Target: YCII-related domain-containing protein, from Bacteria.

Target sequence: MKSTFVAISSASLNRDSSKGAREQPFWDEHAAFIDRLVDEGFILMGGPLVGEAGMPHGALLIVKAEDENEVREKLKNDPWFMRGILKLESVKRWEIFIDAKK

Starting binder, the first parent: NKKGGEKMTKAEYFDKDLIIDAKIMNLKRKKRKGESEFSDEEIDEMVDKLDALSKEIFDEYKNQ

A model of the two together, with the target as the first chain:
Amino acid sequence: MKSTFVAISSASLNRDSSKGAREQPFWDEHAAFIDRLVDEGFILMGGPLVGEAGMPHGALLIVKAEDENEVREKLKNDPWFMRGILKLESVKRWEIFIDAKK
Amino acid sequence: NKKGGEKMTKAEYFDKDLIIDAKIMNLKRKKRKGESEFSDEEIDEMVDKLDALSKEIFDEYKNQ
């Protein structure tokens, strides 16, 4: 049985702050990896977290998985995680009680 | 003509860059999947425009 998880990531030590996201190494491989996880139905929604507070270059993913370990195991294969361009800040199971679309 | 005190902060630049990056990634995905209301040529033009915008924003941030 699959649950919904919130995964939050941020820029890590090897992200070159003098360049934009698309100019980091392995951007094409990272994009293809994300695209594959969307196609598999693992990633349901996602995008950057923006604002001046908190963690720069933060991103949020809403994912479906059997448990937290599956989320971490799948995401660790992202070329940007493997290269230390991104790091995973948290993974939390999300129990949705309020859903205005339903 | 430049307005005084309206320099783009590092955080504002990074937010804009990440948003443009996400838009480009999504457009490229839709093109590869054939799941867009736009033709491949239209998507390529949209990506080119977003890429140019990203470079303009970077140049503005770097040279301010």
């Amino acid at each position: 049985m699959k649950s919904t998880f919130v995964a939050i990531s941020s820029a890590s030590l090897n992200r070159d702050s003098s360049k934009g996201a698309r100019e980091q190494p392995f951007w094409d491989e990272h994009a293809a990896f994300i695209d594959r996880l969307v196609d598999e139905g693992f990633i349901l929604m996602g995008g950057p977290l923006v604002g001046e507070a908190g963690m720069p270059h933060g991103a949020l993913l809403i994912v479906k998985a059997e448990d937290e370990n599956e989320v971490r195991e799948k995401l660790k294969n992202d070329p940007w995680f493997m290269r230390g361009i991104l790091k995973l800040e948290s993974v939390k199971r999300w129990e949705i009680f309020i859903d205005a679309k339903k | 003509n430049k307005k005084g005190g309206e320099k783009m902060t590092k955080a504002e630049y990074f937010d804009k860059d990440l948003i443009i990056d996400a838009k480009i990634m999504n457009l490229k995905r839709k093109k590869r999947k054939g799941e867009s209301e736009f033709s491949d040529e239209e998507i390529d033009e949209m990506v080119d425009k977003l890429d140019a915008l990203s470079k303009e924003i970077f140049d503005e941030y770097k040279n301010q």

Everything here is computed: a structure prediction model supplies the poses, and its interface score, not a laboratory assay, decides whether each change counts as better or worse.

## Trial 1: Phe58→Tyr

Q: Phe58 sits on the binder's second helix, where it only grazes the target's Ser18, in a loop. Would Phe58→Tyr, which adds a hydroxyl to the ring, hurt how this binder sticks to the target?

A: Yes, it's predicted to hurt, and the parent stays as it was. The model no longer settles on a steady placement for the variant. So light a contact doesn't explain the loss; perhaps the added polar group is unwelcome here.

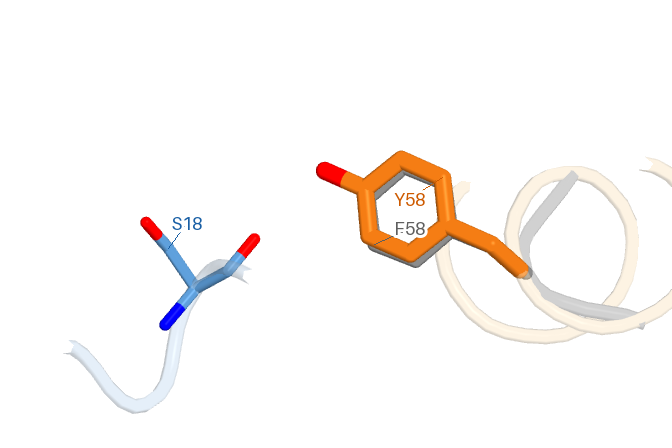
Phe58→Tyr near the target's Ser18, with the old side chain in gray, the new one in orange, the target residue in blue, and the variant laid onto the parent's pose. These views use one predicted model apiece and draw its polar contacts as dashes; the description keeps to bonds found in a majority of the models.

## Trial 2: Met25→Phe

Q: Met25, on the first helix, rests against Trp27, Ala31 and Ile34 on a helix of the target. Is binding preserved in the Met25→Phe variant?

A: Preserved and improved, by prediction, so Phe25 joins the parent. The ring lies against the target's Ala31, Ile34 and Asp35, and the binder's Arg29 gains a hydrogen bond to the backbone of Asp35. A likely reason is that a flat aromatic ring suits this largely nonpolar patch.

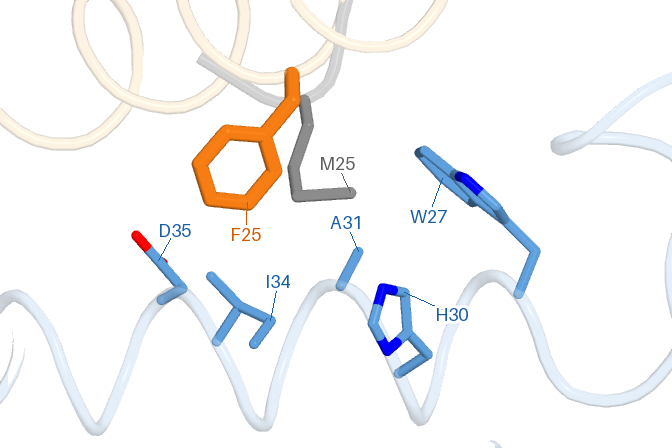
Met25→Phe beside the target's Trp27, His30, Ala31, Ile34 and Asp35.

## Trial 3: Phe25→Ala

Q: Now shrink that same residue. Phe25 covers the target's Ala31, Ile34 and Asp35. How would you expect binding to shift, if at all, with Phe25→Ala?

A: It shifts downward, and the predicted drop is large. The parent is unchanged. The variant has no reliable pose, so there are no new contacts to read. Alanine is probably too small to fill the space the ring occupied.

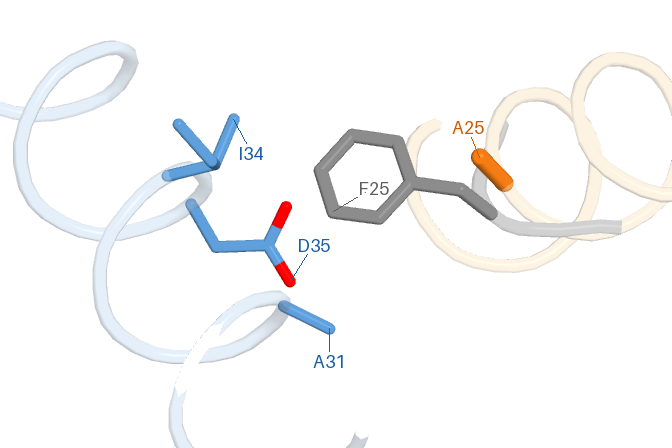
Phe25→Ala beside the target's Ala31, Ile34 and Asp35.

## Trial 4: Leu18→Gln

Q: Leu18, on the first helix, lies against the target's Pro48, in a strand. Thinking about Leu18→Gln, a greasy side chain for a polar one: worth it?

A: Probably, yes. A gain in binding is predicted, and Gln18 is carried forward. It still touches Pro48, adds contact with the target's His57, and hydrogen-bonds to the backbone of His57 and Gly58. The likely benefit is that an amide can satisfy exposed backbone groups, which leucine cannot.

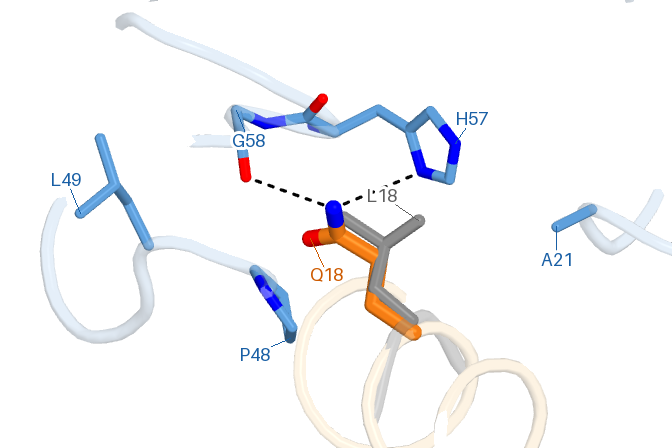
Leu18→Gln beside the target's Ala21, Pro48, Leu49, His57 and Gly58.

## Trial 5: Phe25→His

Q: Back to Phe25, still against the target's Ala31, Ile34 and Asp35. Histidine is also a ring, but a smaller and more polar one. Up, down, or flat: predicted binding after Phe25→His?

A: Down, and by a lot. The parent keeps Phe25. Once again the model finds no dependable pose. Being aromatic is evidently not enough by itself; the patch seems to want a ring that is also large and nonpolar.

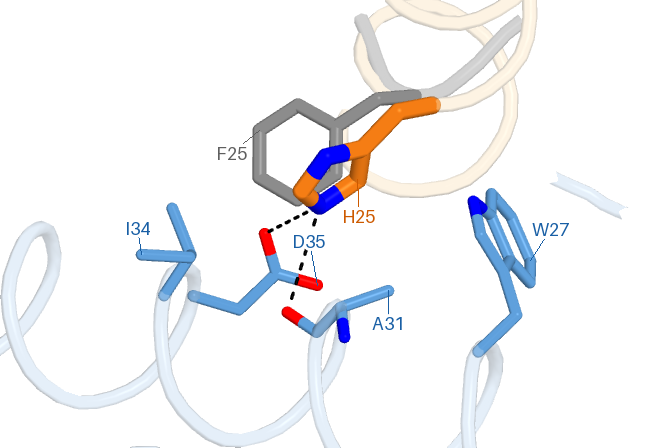
Phe25→His beside the target's Trp27, Ala31, Ile34 and Asp35.

## Trial 6: Asp15→Tyr

Q: Asp15, on the first helix, touches Val50 in a target strand and hydrogen-bonds to the backbone of the target's Gly51. For Asp15→Tyr, in which direction does predicted binding move, if it moves?

A: Downward: binding is predicted to deteriorate badly, and the substitution is dropped. No confident placement survives. The bulky ring may not fit where the small acid sat, at least with its present neighbors.

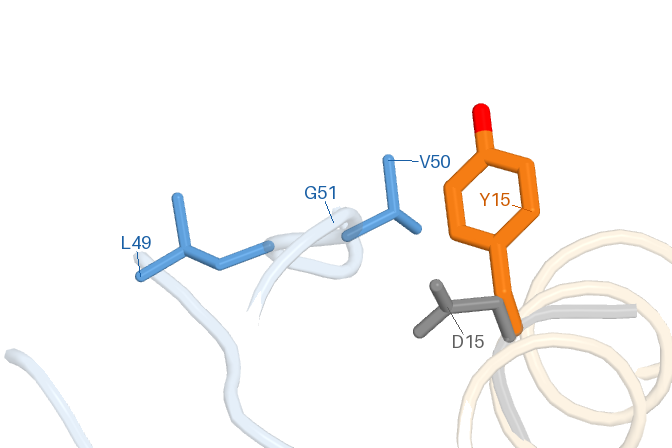
Asp15→Tyr near the target's Leu49, Val50 and Gly51, with the variant laid onto the parent's pose.

## Trial 7: Phe14→Met/Asp15→Tyr/Asp21→Gly

Q: Three substitutions on the first helix arrive together. Phe14 touches the target's Ser17 and Pro56. Asp15 has the Val50 and Gly51 contacts we just met. Asp21 lies against Ala21, Arg22 and Trp27 of the target, with a hydrogen bond to Trp27. Would Phe14→Met/Asp15→Tyr/Asp21→Gly hurt how the binder sticks?

A: No, it should help, according to the model, and all three enter the parent. The binder shifts on the target. Met14 now reaches Ser18, Lys19, Met55 and Pro56, Tyr15 lies on Val50 and Pro56, and Gly21 keeps only a slight touch. The binder's Lys10 and Ala11 also gain contact with the target's Met55, while Gln18 loses its His57 contacts. Tyr15 failed alone in this same parent, so its companions probably make room for it, but the trial can't say which one matters.

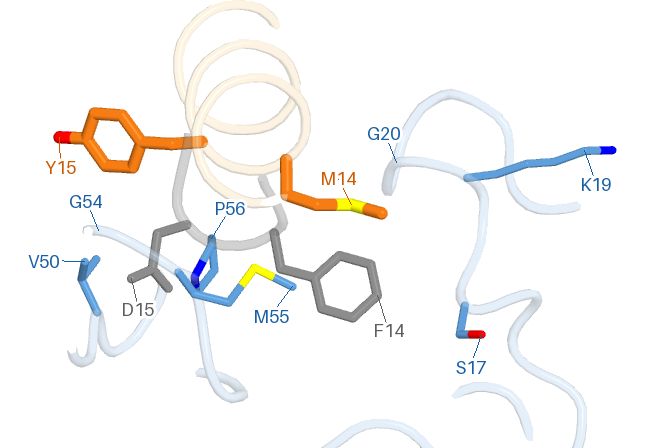
Phe14→Met and Asp15→Tyr beside the target's Ser17, Lys19, Gly20, Val50, Gly54, Met55 and Pro56.

## Trial 8: Arg29→Tyr

Q: Arg29, on the first helix, forms salt bridges with the target's Asp35 and Asp39, hydrogen-bonds to the backbone of Asp35, and rests on Val38. Is binding preserved in the Arg29→Tyr variant?

A: No, it's predicted to be greatly reduced, and Arg29 stays. Tyr29 keeps only the Val38 contact, and the binder's Lys33 also loses its salt bridge with Asp39. The simplest inference is charge: tyrosine is neutral and cannot pair with the two acids.

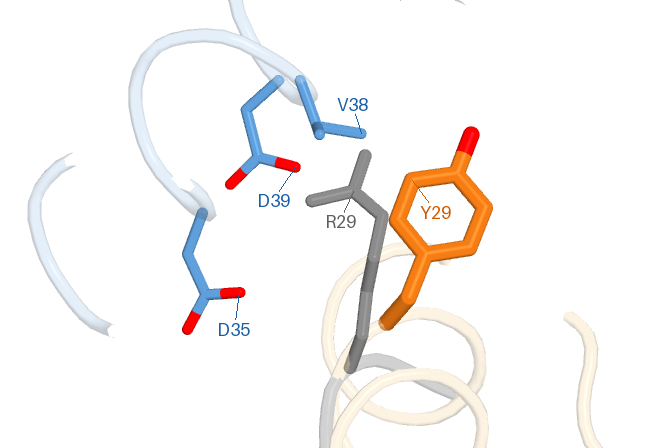
Arg29→Tyr beside the target's Asp35, Val38 and Asp39.

## Trial 9: Met14→Tyr

Q: Met14 nestles among Ser18, Lys19, Met55 and Pro56 of the target. Can you say how binding would shift, if at all, with Met14→Tyr?

A: It shifts downward in the prediction, so Met14 remains. Tyr14 does find partners: hydrogen bonds to the target's Arg15 and the backbone of Ser17, plus contact with Gly20, Met55 and Pro56. The contacts alone don't explain the loss, though a rigid ring may fit this spot less well than flexible methionine.

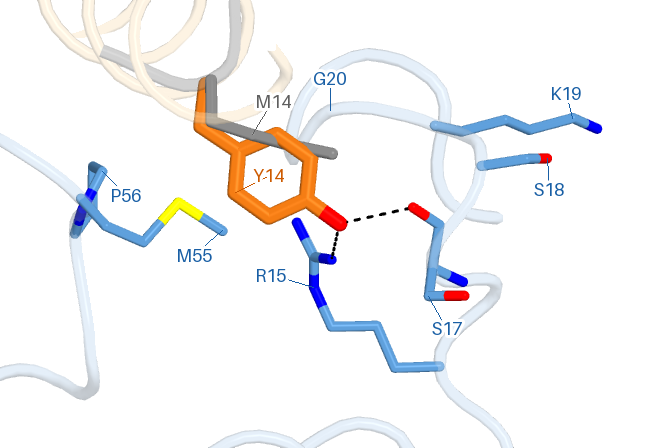
Met14→Tyr beside the target's Arg15, Ser17, Ser18, Lys19, Gly20, Met55 and Pro56.

## Trial 10: Tyr13→Ile/Tyr15→Phe/Phe25→Tyr

Q: Tyr13 lies against the target's Lys19 and Gly20 and hydrogen-bonds to the backbone of Gly20. Tyr15 covers Val50 and Pro56; Phe25 covers Ala31, Ile34 and Asp35. Thinking about Tyr13→Ile/Tyr15→Phe/Phe25→Tyr: worth it?

A: Probably not; binding is predicted to fall steeply, and none of the three is kept. The model offers no trustworthy pose. Isoleucine cannot make Tyr13's side-chain hydrogen bond, which may contribute, but the blame can't be divided from this trial.

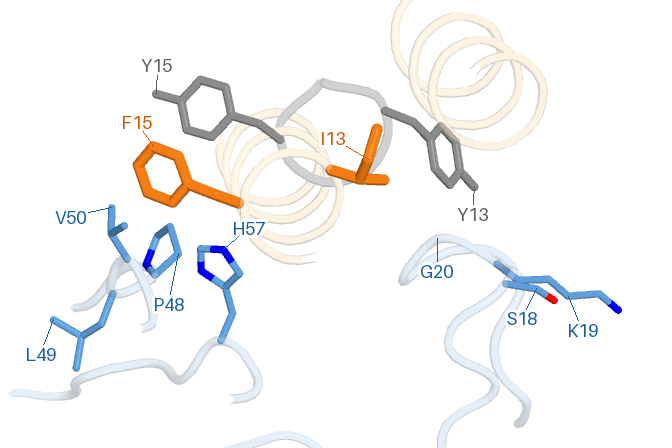
Tyr13→Ile and Tyr15→Phe beside the target's Ser18, Lys19, Gly20, Pro48, Leu49, Val50 and His57.

## Trial 11: Tyr15→Phe

Q: Here is one piece of that trio alone. Tyr15 lies on the target's Val50 and Pro56, and Tyr15→Phe removes just a hydroxyl. Up, down, or flat?

A: Down, the model says, and Tyr15 stays. Phe15 touches the same two residues, so the listed contacts don't show what was lost. Since the hydroxyl is the only chemical difference, it presumably helps in some way.

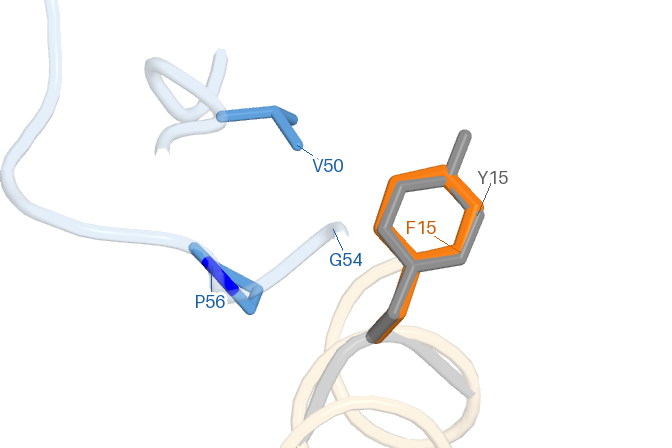
Tyr15→Phe beside the target's Val50, Gly54 and Pro56.

## Trial 12: Met14→Gln/Asp17→Asn/Tyr61→Phe

Q: Met14 touches the target's Ser18, Lys19, Met55 and Pro56. Asp17 rests on Gly20 and hydrogen-bonds to the backbone of Ala21 and Arg22. Tyr61, on the second helix, just brushes Ser18. Which way does binding go with Met14→Gln/Asp17→Asn/Tyr61→Phe?

A: Downward: a large deterioration is predicted, and the parent stands. Gln14 hydrogen-bonds to the target's Arg15 and the backbone of Lys19 but loses Met55. Asn17 keeps its backbone bonds and adds one to Glu23. Phe61 has no lasting contact. More hydrogen bonds, then, yet a worse prediction. Giving up nonpolar contact at position 14 may be part of it, but the three effects can't be separated.

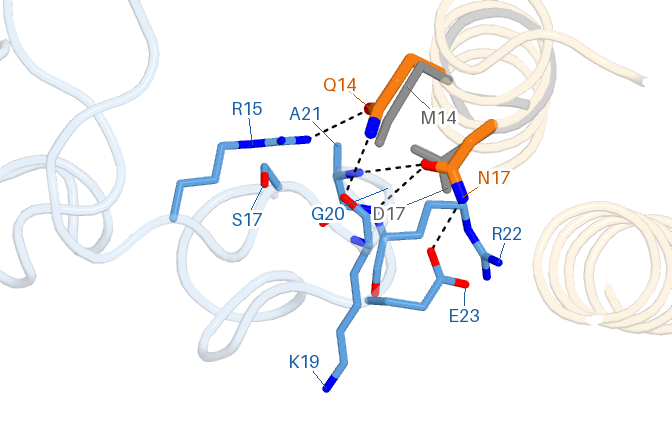
Met14→Gln and Asp17→Asn beside the target's Arg15, Ser17, Lys19, Gly20, Ala21, Arg22 and Glu23.

## Trial 13: Lys33→Phe

Q: Lys33, near the end of the first helix's contact surface, forms a salt bridge with the target's Asp39. Would Lys33→Phe hurt the binder's hold?

A: Yes, it's predicted to hurt severely, so Lys33 is retained. The pose is no longer reliable. Phenylalanine carries no charge to answer Asp39, which is the likely trouble.

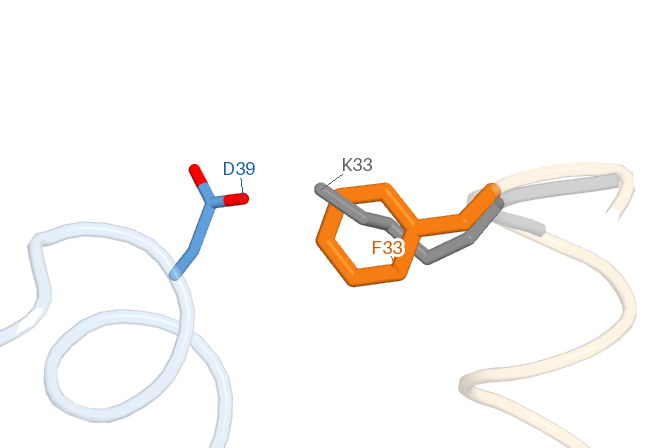
Lys33→Phe beside the target's Asp39.

## Trial 14: Tyr61→Trp

Q: Tyr61, on the second helix, has only a faint contact with the target's Ser18. Is binding preserved in the Tyr61→Trp variant?

A: Yes, essentially preserved in the prediction; with no gain, the parent keeps Tyr61. Trp61 makes a hydrogen bond to the backbone of Ser18, but one extra bond at the rim of the interface apparently adds little.

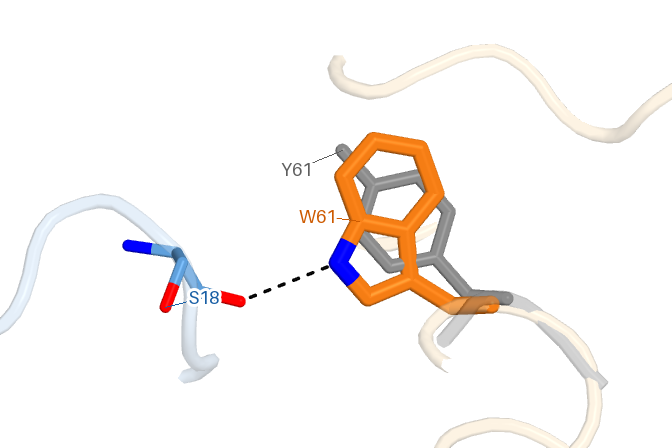
Tyr61→Trp beside the target's Ser18.

## Trial 15: Gln18→Leu/Ile24→Gln/Ser54→Trp

Q: Gln18 now lies on the target's Pro48 and Pro56. Ile24 barely meets Arg22, while Ser54, on the second helix, touches Arg22 and hydrogen-bonds to it. What happens to binding, if anything, with Gln18→Leu/Ile24→Gln/Ser54→Trp?

A: It shifts sharply downward, by prediction, and all three are discarded. Leu18 keeps both prolines, Gln24 hydrogen-bonds to Arg22, and Trp54 lies on Arg22 and Glu23. Elsewhere, though, the binder's Tyr13 lets go of the target's Lys19 and Gly20. That lost anchor may matter, but no single substitution can be blamed.

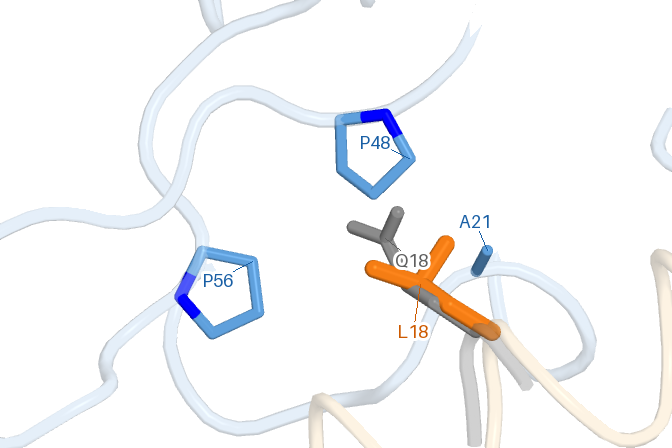
Gln18→Leu beside the target's Ala21, Pro48 and Pro56.

## Trial 16: Asp51→Tyr

Q: Asp51, on the second helix, forms a salt bridge with the target's Arg22. Thinking about Asp51→Tyr, which gives up that charge pair: worth it?

A: Probably, yes. A gain in binding is predicted, and Tyr51 enters the parent. It lies against Arg22 and hydrogen-bonds to the target's Asp28, while the binder's Ile24 gains contact with Trp27. Ser54 loses its hydrogen bond to Arg22. The larger side chain can reach two partners at once, which plausibly outweighs the lost salt bridge.

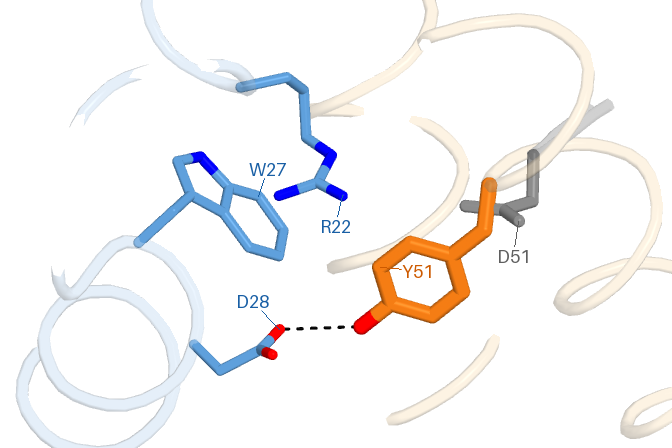
Asp51→Tyr beside the target's Arg22, Trp27 and Asp28.

## Trial 17: Lys62→Met

Q: Lys62, close to the end of the second helix, hardly meets the target's Ser18. Up, down, or flat after Lys62→Met?

A: Down, and the predicted fall is large; Lys62 stays. The model loses confidence in the pose. Such a slight contact doesn't account for so big an effect, and the cause remains open.

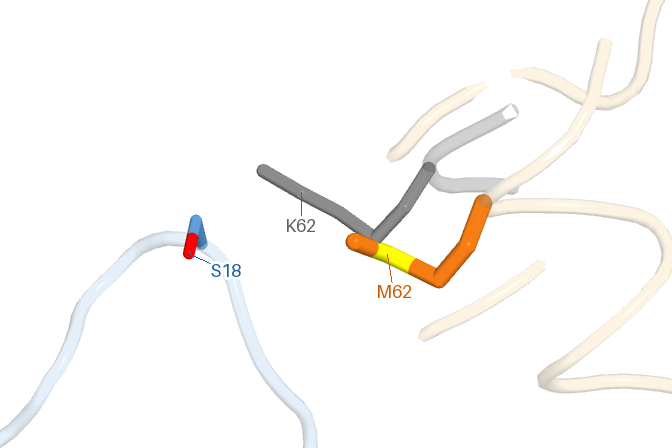
Lys62→Met beside the target's Ser18.

## Trial 18: Lys28→Arg

Q: Lys28, on the first helix, comes just within reach of the target's Asp28. For Lys28→Arg, which keeps the positive charge, what direction does binding take?

A: No directional change is predicted, and Lys28 remains. Arg28 does form a salt bridge with Asp28, but the binder's Ser54 loses its contact with Arg22, so gain and loss may roughly cancel.

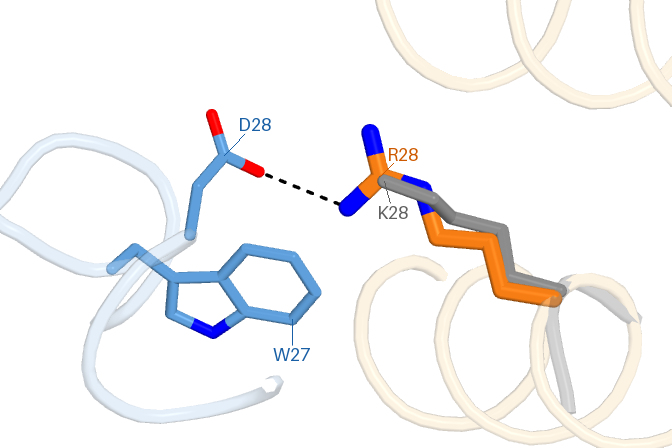
Lys28→Arg beside the target's Trp27 and Asp28.

## Trial 19: Lys3→Glu

Q: Lys3 lies in the loop at the start of the binder, with no steady contact to the target. Would Lys3→Glu, a full reversal of charge, hurt binding?

A: No, likely no real effect, so the parent is unchanged. Glu3 also touches nothing steadily. A residue this far from the target has little direct say in the interface.

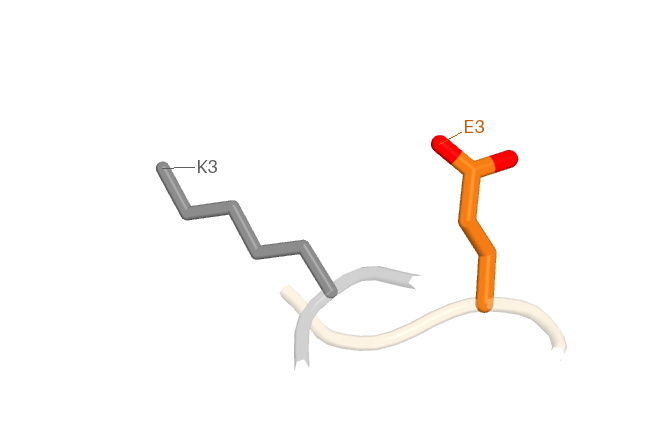
Lys3→Glu, with the old binder laid onto the new pose and no target residue close enough to be drawn.

## The final design

The best design is the parent left by trial 16. It carries Phe14→Met/Asp15→Tyr/Leu18→Gln/Asp21→Gly/Met25→Phe/Asp51→Tyr and is predicted to bind far better than the start, in a confident pose.

Final sequence: NKKGGEKMTKAEYMYKDQIIGAKIFNLKRKKRKGESEFSDEEIDEMVDKLYALSKEIFDEYKNQ

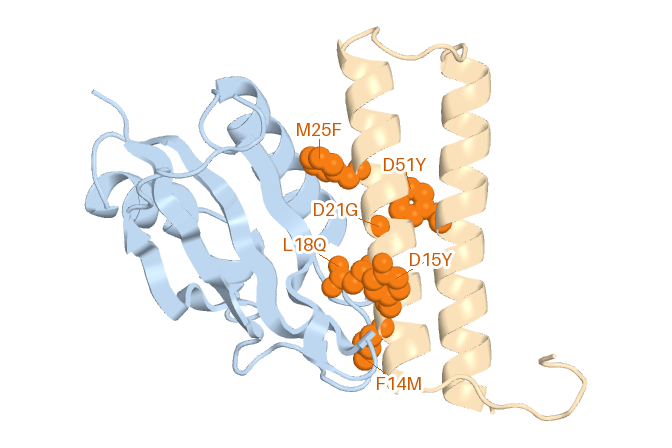
The whole final complex, with the target in pale blue, the binder in pale orange, and the side chains that differ from the start as orange spheres.

## What this target wants from a binder

The first helix carries most of the interface. At position 25, the predictions favor a large, nonpolar aromatic ring against the target's Ala31 and Ile34: phenylalanine beats methionine, while alanine and histidine fail. Further along, positions 29 and 33 want positive charge to meet Asp35 and Asp39, and a neutral ring is costly at either. Arg32 pairs with the same acids, though it was never tested.

At the other end of that helix, position 14 favors methionine over tyrosine; glutamine also did poorly, but only in company. Position 15 favors tyrosine over phenylalanine, yet tyrosine helped only alongside changes at 14 and 21. Position 18 suits glutamine, which gained over leucine; the later return to leucine fell within a failed trio. Tyr13 and Asp17 both hydrogen-bond to the target's backbone around Gly20 to Arg22 and look worth keeping, though neither was changed alone.

On the second helix, position 51 favors tyrosine, set against Arg22 and Asp28, over aspartate. Phe58 and Lys62 are best left alone, even if their contacts don't fully say why. Positions 3, 28 and 61 each tolerated the single change tried.

What to avoid, then, is removing positive charge opposite the target's acids, shrinking or polarizing the ring at 25, and counting hydrogen bonds as though each were a gain.